Scientist: How does an antibody grip a surface where greasy side chains lie among charged ones, covering the first without stranding the second? That is the problem at this helix-and-loop site on the putative 6-carboxy-5,6,7,8-tetrahydropterin synthase of Archaeoglobus fulgidus.

The target is: MEEEMIIGISTSFSAAHSIPGHKKCGKVHGHNFKVEVEISGKVKENGMVMDFFDLKRIVNEVVAKFDHTLLNEQIEIPTSENICLRIFSELAEKGLNVRRVRVAENEDKWAEIRR

The starting antibody Fv is: VH: EVQLVQSGAEVKKPGSSVKVSCKASGGRFYVLGFSWVRQAPGQGLEWMGVIVLLIGTTNYAQKFQGRVTITADESTSTAYMELSSLRSEDTAVYYCARVIYWSKSFAYWGQGTLVTVSS VL: NFMLTQPHSVSESPGKTVTISCTRSSGNIGKSFVQWYQQRPGSAPTTVIYENNKRPSGVPDRFSGSIDSSSNSASLTISGLKTEDEADYYCQSSEIGKFIVVFGGGTKLTVL

Predicted structure:
């Protein structure tokens, strides 16, 4: 019986996007996207799953690619859902046991993937 | 490292089916897609289809629609491609590849499986 | 559907520069990513350019990719040609908003 601990961090990036074919969001506009990431793992002998500084550095490496960009150049349909899936996928491929990613374009509108 | 190991060469008769396996190691199995690409002798690359478990997508090239089935089994880390109603024109090397779903980039390729269709 | 058209063959001397074109027949090439693959005889393809102009780790910086929206084409440029660059090269793109992949017909590069 092994228990896994969940740890998380948040970060943000600022980017522009348009949603092709959408009547309101079809023109280029910008947001400050908030990103929340949770990973799981065993608590090691040093008392940590992973150093929070290291987790934040890895997450920031992924999100930095989007910061101050037009997301449409990297994501064909850059909805919060697709941004969320992209970040989840890249973090998982970096070897993190990713449990949750949440991408919010503002306080009221967000998408989240859990595994 | 990500590695893809395909099943061995096969000789088939016209009208039969073939099922080629592709065992993956390394990376997260469900995140990258599996795609199948074939190459007839002396010819170019021809895309057949894809499965991406993360986003629940399975798509086939129009030419193969109705004859090809692509599946993946996470418990064994193995993808499969089955091609039915074989013809001599289906003689080719069949490659599996790991595909990045947003760019549709084929990041890693298997060694290829020769399928020969002859009477 | 669309096609990607490449020259059948190109050749150039060692140390020189070659450019391989990839022209999209319909739809805007700039709305989907373009990849380039190298295939040596008897081997599986390997990626030399992804997402229009990015190189995987281990691919020399003498390989570069570009997009020209005015001609609806992509280009692979190989500078400082070496004899080991002799191979078949394929461009690849996709339909916009669909997971439908298209390969170019391939270009045989000969290094004389």
């Amino acid at each position: 019986m092994e228990e896994e601990m969940i740890i998380g961090i948040s970060t943000s990036f600022s980017a522009a996007h348009s949603i092709p074919g959408h009547k309101k969001c079809g023109k280029v506009h910008g947001h400050n996207f908030k990103v929340e990431v949770e990973i799981s793992g065993k608590v090691k002998e040093n008392g940590m799953v992973m150093d929070f500084f290291d987790l934040k550095r890895i997450v920031n490496e992924v999100v930095a690619k989007f910061d101050h960009t037009l997301l449409n150049e990297q994501i064909e349909i850059p909805t919060s859902e697709n941004i969320c899936l992209r970040i989840f996928s890249e973090l998982a491929e970096k070897g993190l046991n990713v449990r949750r990613v949440r991408v919010a374009e503002n306080e009221d509108k967000w998408a989240e993937i859990r595994r | 490292e990500v590695q893809l190991v395909q099943s061995g060469a096969e000789v088939k008769k016209p009208g039969s089916s073939v099922k080629v396996s592709c065992k993956a190691s390394g990376g997260r199995f469900y995140v990258l897609g599996f795609s199948w690409v074939r190459q007839a002798p002396g010819q170019g690359l021809e895309w057949m289809g894809v499965i991406v478990l993360l986003i629940g997508t399975t798509n086939y090239a129009q030419k193969f629609q109705g004859r090809v089935t692509i599946t993946a089994d996470e418990s064994t880390s193995t993808a499969y491609m089955e091609l039915s109603s074989l013809r001599s024109e289906d003689t080719a090397v069949y490659y599996c590849a790991r595909v990045i779903y947003w760019s549709k980039s084929f990041a890693y390729w298997g060694q290829g499986t020769l399928v020969t269709v002859s009477s | 559907n669309f096609m990607l058209t490449q020259p059948h063959s190109v050749s150039e001397s060692p140390g020189k520069t070659v450019t391989i074109s990839c022209t999209r027949s319909s739809g805007n090439i700039g709305k989907s990513f373009v990849q380039w693959y190298q295939q040596r005889p008897g081997s599986a393809p390997t990626t030399v350019i992804y997402e229009n102009n990015k190189r995987p780790s281990g691919v020399p910086d003498r390989f570069s990719g570009s997009i020209d929206s005015s001609s609806n084409s992509a280009s692979l440029t190989i500078s400082g040609l070496k004899t080991e660059d002799e191979a078949d090269y394929y461009c690849q793109s996709s339909e916009i908003g669909k997971f439908i992949v298209v390969f170019g017909g391939g270009t045989k590069l000969t290094v004389l």

Colleague: The structures and outcomes here are predictions from a structural model, plausible but not verified by measurement. Numbering is sequential along each chain. Antibody residues are marked heavy or light, and all others are the target's.

Scientist: Take heavy L54T, W102S and K104Y with light F33Y. What happens?

Colleague: That is a large predicted loss. Originally, heavy L54 lies against target L85 and F88, heavy W102 covers target R86, S89 and E90, heavy K104 pairs with target E76, and light F33 meets target Q74. The mutant cannot be placed reliably, perhaps because it sheds both nonpolar bulk and a charge pair.

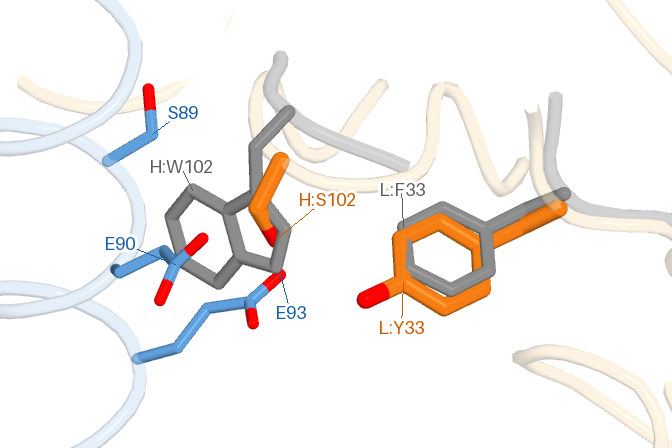
Heavy W102S and light F33Y near target S89, E90 and E93, with the old binder laid onto the new pose, old side chains gray, new ones orange and target residues blue. Dashes in these pictures mark polar contacts in a single prediction; the text follows the consensus of the predictions, so the two can differ.

Scientist: What about heavy R28F, L32N, Y101L and W102R?

Colleague: They are strongly disfavored by the calculation. The original residues all touch the target helix running through L85 to E93, and no dependable binding mode emerges without them. Arginine at heavy 102 might repel target R86.

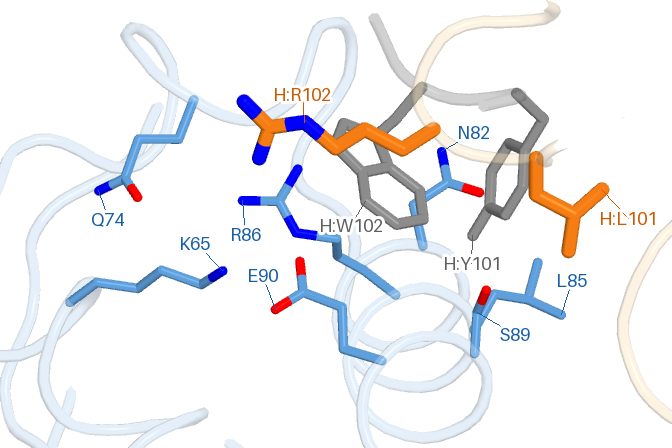
Heavy W102R and Y101L beside target L85, R86, S89 and E90.

Scientist: And heavy R28V in CDR-H1 with heavy Y101F in CDR-H3?

Colleague: The modelled interface improves, making this our baseline, the design later mutants build on. Heavy V28 gives up hydrogen bonds to the backbone of target G95 and L96, but nestles against E93 as well as A92. Heavy F101 trades a bond to the target R86 backbone for contact with S89, keeping L85. Snug packing may outweigh those bonds, which water can replace.

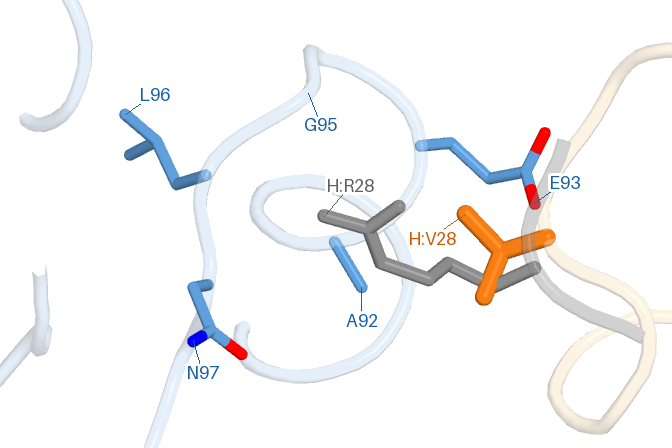
Heavy R28V beside target A92, E93, G95 and L96.

Scientist: Suppose CDR-H3 takes heavy W102D and K104Y.

Colleague: The mutant is far inferior by the score, and its placement is uncertain. It removes the indole lying on target R86 and S89, and the lysine paired with target E76. A new carboxylate probably suits this glutamate-rich site poorly.

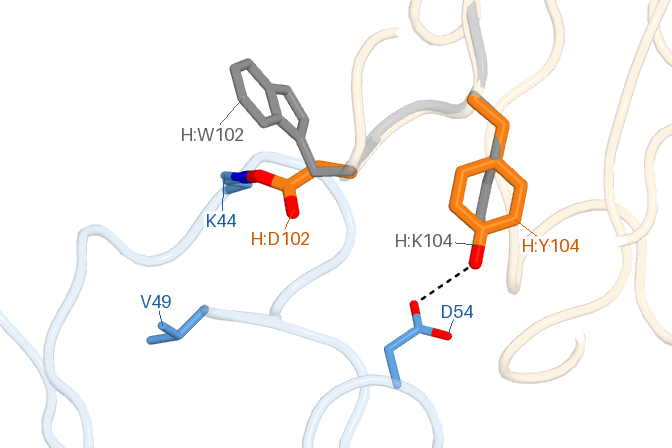
Heavy W102D and K104Y near target K44, V49 and D54, with the old binder laid onto the new pose.

Scientist: How do heavy G27H, Y30I, L32H and K104H fare?

Colleague: They are computed to be unfavorable. Heavy I30 keeps target R115 but loses F88, and heavy H27 finds no lasting partner. Heavy H32 gains a hydrogen bond to target E93, while heavy H104 exchanges the salt bridge with target E76 for a hydrogen bond and packing. Mostly uncharged histidine may be a weak substitute for lysine there.

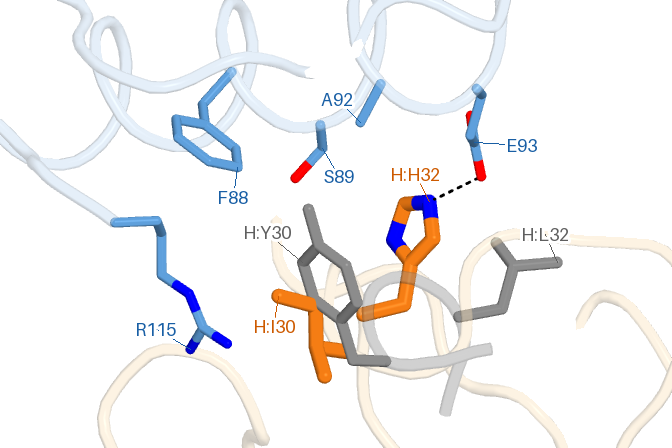
Heavy Y30I and L32H beside target F88, E93 and R115.

Scientist: What of heavy F101P with light K31L and I96Y?

Colleague: This is a predicted gain and becomes the baseline. Light L31 in CDR-L1 now rests on target P20. In CDR-L3, light Y96 reaches target P20 and I77 and hydrogen-bonds to the P20 backbone, where isoleucine had no stable contact. Heavy P101 keeps target L85, and heavy W102 gains a backbone-to-backbone bond with target E76. The wider hold on the loops plausibly helps, though no single substitution can be credited.

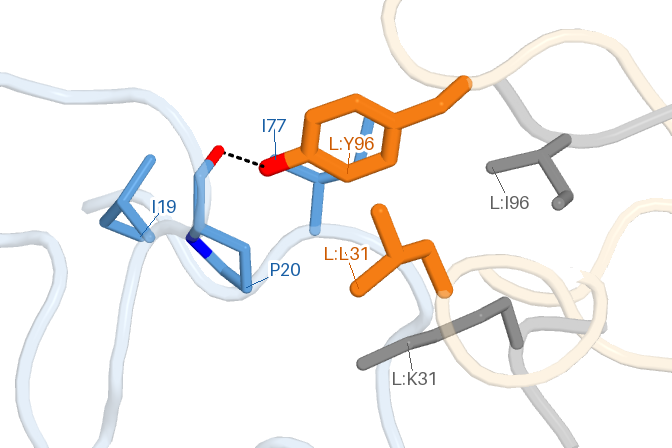
Light I96Y and K31L beside target I19, P20 and I77.

Scientist: Consider heavy G27N and V28Y with light Y96W.

Colleague: The modelled interface deteriorates. The larger rings touch more, with heavy Y28 adding target G95 and light W96 adding target I19, while heavy N27 stays unengaged. However, heavy V31 leaves target E93, and light K54 loses a bond to the target E73 backbone. The bulk may unsettle neighbours, but the contacts give no clear explanation.

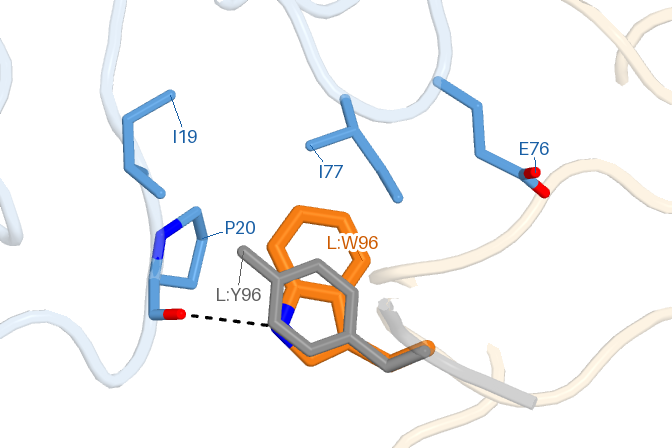
Light Y96W beside target I19, P20, E76 and I77.

Scientist: And heavy V52I with light N28D, K98T and V101L?

Colleague: The calculation finds little difference, so the baseline stays. None of these loop positions holds the target before or after, which may explain the tolerance.

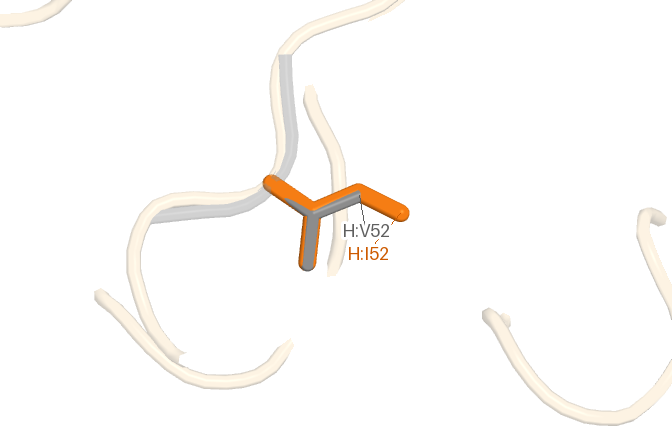
Heavy V52I, with no target residue close enough to draw.

Scientist: What does heavy F106L do alongside light N28D?

Colleague: The pair is about level by the score and is not kept. Neither position engages the target, although light Y96 loses its packing against target P20.

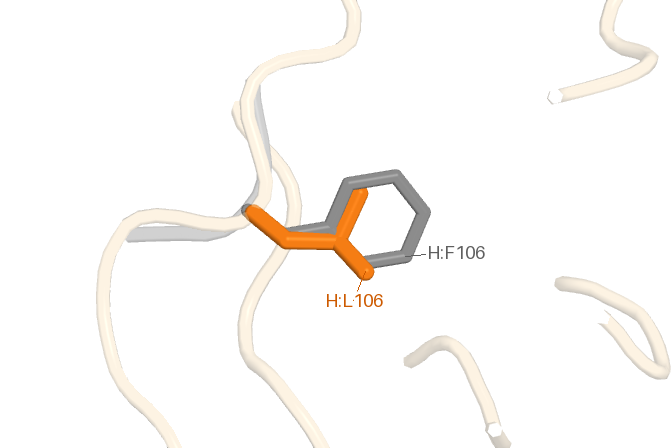
Heavy F106L, with no target residue within drawing range.

Scientist: How about heavy Y30W and W102Y with light L31M and S32H?

Colleague: These are disfavored by the calculation. Heavy Y102 picks up target E90 but loses I75 and the backbone bond with E76, while the other substituted positions keep their partners. Elsewhere, heavy V28 and V31 lose helix packing, and target R86 gains a salt bridge with light E51 but approaches the like-charged light K54. Tyrosine may span helix and loop less well than tryptophan.

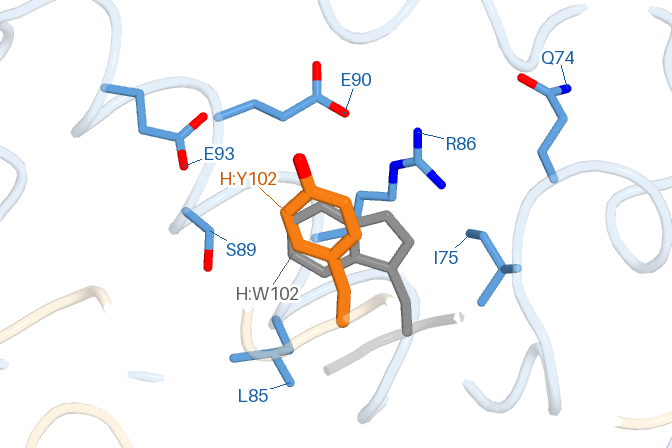
Heavy W102Y beside target I75, R86, S89 and E90.

Scientist: What follows from heavy L53P, G56D and A107D with light N28D?

Colleague: The mutant is superior by the score and becomes the baseline. None of these positions touches the target steadily, before or after. Yet heavy R98 gains a salt bridge with target E93, the heavy V31 backbone bonds to target S89, and heavy W102 reaches target L85. The effect seems indirect, perhaps through reshaped loops.

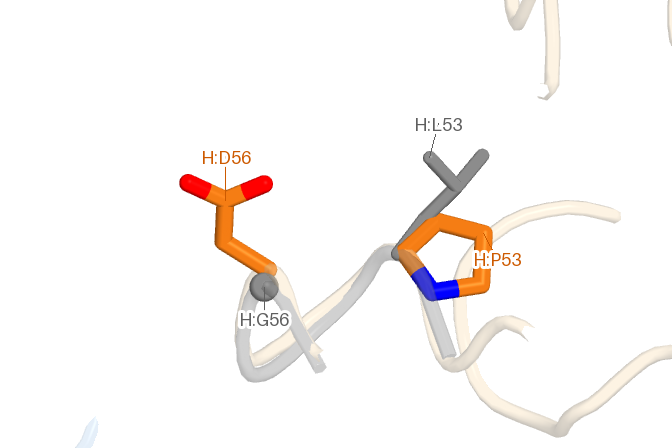
Heavy L53P and G56D, with no target residue near enough to show.

Scientist: Take heavy V28I, P101F and F106L with light Y96I.

Colleague: That gives a predicted loss. Heavy I28 loses target A92 and its backbone bond to E93. Light I96 still touches target P20, but loses I77 and the hydrogen bond. Heavy F101 adds target R86, apparently too little compensation, as heavy Y30, L54 and W102 also shed contacts.

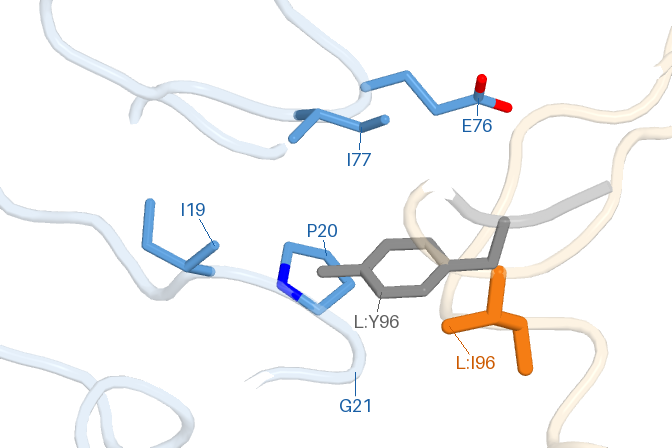
Light Y96I beside target I19, P20 and I77.

Scientist: And light S32R, F33K and Y96I?

Colleague: Together they are computed to be unfavorable. Light F33 lay along target E73 through E76, and lysine trades much of that packing for bonds to the target N72 and E73 backbones. Light R32 only grazes target E76, as serine did, and light I96 cannot bond to target P20 as tyrosine did. Added positive charge does not appear to replace the rings.

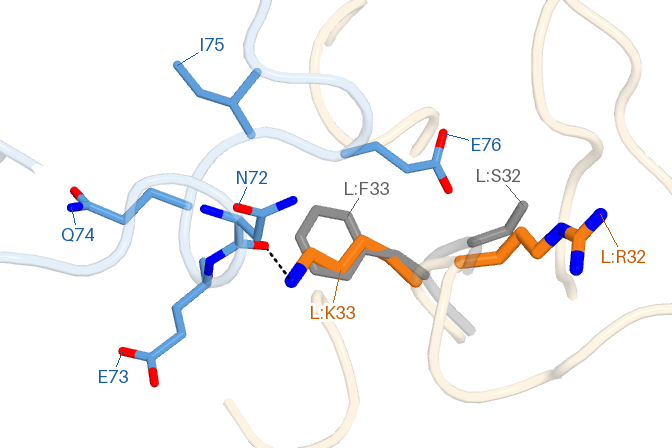
Light F33K and S32R beside target N72 through E76.

Scientist: What about heavy V99D and P101F with light F99Y?

Colleague: There is no clear predicted gain or loss, and the baseline stands. Either ring at heavy 101 meets target L85, and neither chain's position 99 engages the target. Gains elsewhere, including a bond from light S32 to target E76, may offset lost packing.

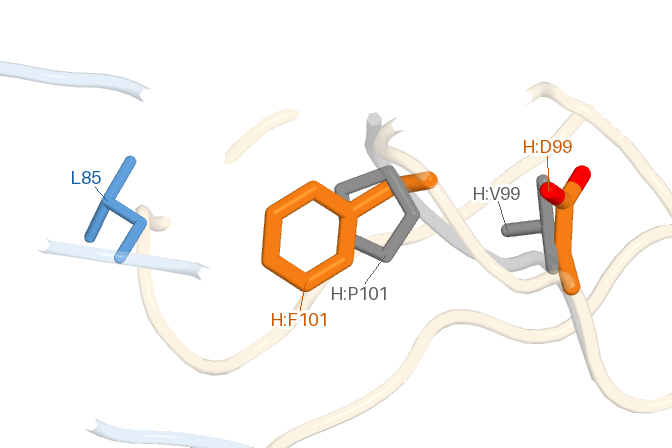
Heavy P101F and V99D, shown with target L85.

Scientist: How do heavy V31Y, L54E and W102Y fare with light L31H?

Colleague: The modelled interface deteriorates sharply, leaving no trustworthy arrangement to inspect. In the baseline, heavy L54 sits among target L85, F88, I113 and R115, where burying glutamate could be costly. Tyrosine at heavy 31 might also crowd target S89 and E93.

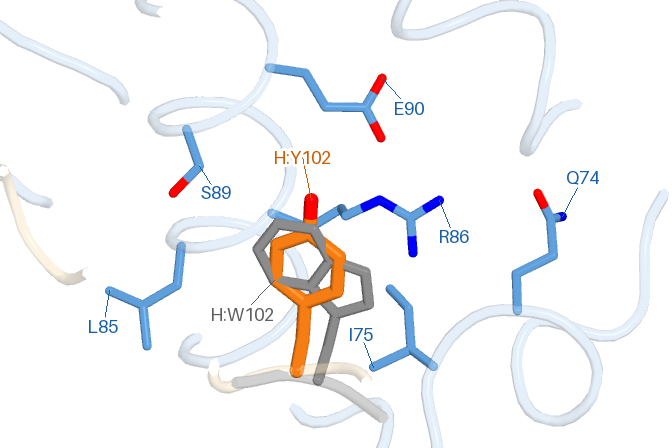
Heavy W102Y beside target I75, L85, R86 and S89.

Scientist: Suppose heavy G27R joins light S32Y, E51N and Y96T.

Colleague: It is roughly equal by the score and is not adopted. Heavy R27 forms a salt bridge with target E93, but heavy V28 loses its contacts. Light Y32 settles against target E76, while light T96 lets go of target P20 and I77. Light 51 remains peripheral. These exchanges seem to cancel.

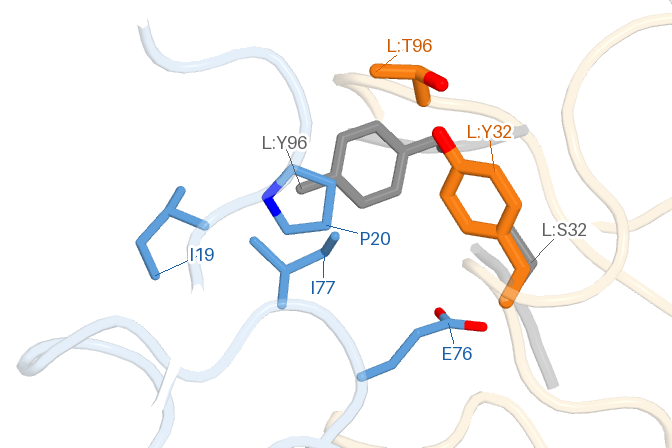
Light Y96T and S32Y beside target P20, E76 and I77.

Scientist: And heavy Y30Q and V31N with light Y96L?

Colleague: The predicted loss is large. Heavy Q30 loses target F88, and light L96 keeps its packing but not the bond to target P20. Heavy N31 adds hydrogen bonds to target S89 and E93, yet heavy R98 loses its salt bridge. The new bonds probably fail to repay the cost of stripping water from polar groups.

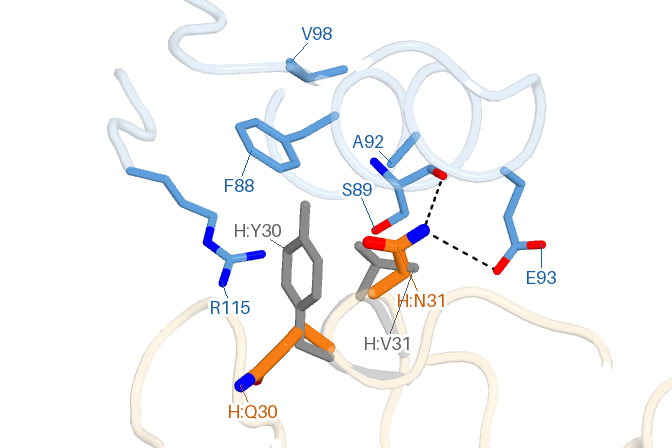
Heavy V31N and Y30Q beside target F88, S89, E93 and R115.

Scientist: What do heavy P53L and F106L do?

Colleague: They are slightly disfavored by the calculation. Neither engages the target, but heavy L54 slips off target R115. Since heavy F106L appears in an earlier neutral mutant, the proline may help position CDR-H2, though that is not isolated.

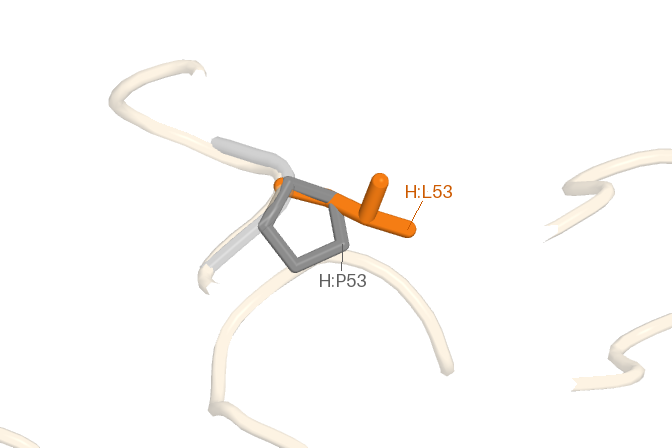
Heavy P53L, with no target residue close enough to draw.

Scientist: Which design comes out best overall?

Colleague: The one carrying heavy R28V, L53P, G56D, Y101P and A107D with light N28D, K31L and I96Y. It is far superior to the start by the score, and its interface is predicted with confidence.

Its sequence is: VH: EVQLVQSGAEVKKPGSSVKVSCKASGGVFYVLGFSWVRQAPGQGLEWMGVIVPLIDTTNYAQKFQGRVTITADESTSTAYMELSSLRSEDTAVYYCARVIPWSKSFDYWGQGTLVTVSS VL: NFMLTQPHSVSESPGKTVTISCTRSSGDIGLSFVQWYQQRPGSAPTTVIYENNKRPSGVPDRFSGSIDSSSNSASLTISGLKTEDEADYYCQSSEYGKFIVVFGGGTKLTVL

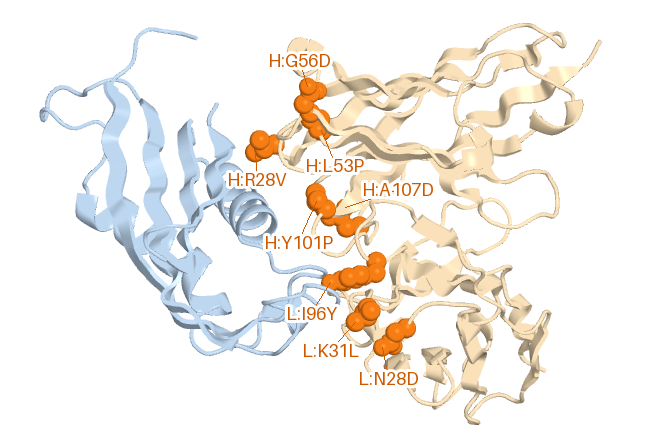
The whole final complex, with the target pale blue, the binder pale orange and side chains that differ from the start as orange spheres.

Scientist: So what does this target want from a binder?

Colleague: The predictions favor nonpolar cover along the target helix from L85 to E93: compact valines at heavy 28 and 31, tyrosine at heavy 30, aliphatic heavy L54 and I55, and proline or phenylalanine at heavy 101. Heavy W102 links that helix to the neighbouring loop. Around this core, salt bridges join heavy K104 to target E76, heavy R98 to target E93, and framework heavy E74 to target R115.

They also favor aromatic light F33 along target E73 to E76, with light S94 bonding to target E76. Light L31 and Y96 cover target P20, although the tyrosine can go when other contacts are gained.

The calculations argue against replacing heavy W102, removing the charge at heavy 104, or putting polar side chains where heavy V31 and L54 pack. Those lessons come from combined substitutions, but together they favor preserving close packing and paired charges over simply adding bulk or hydrogen bonds.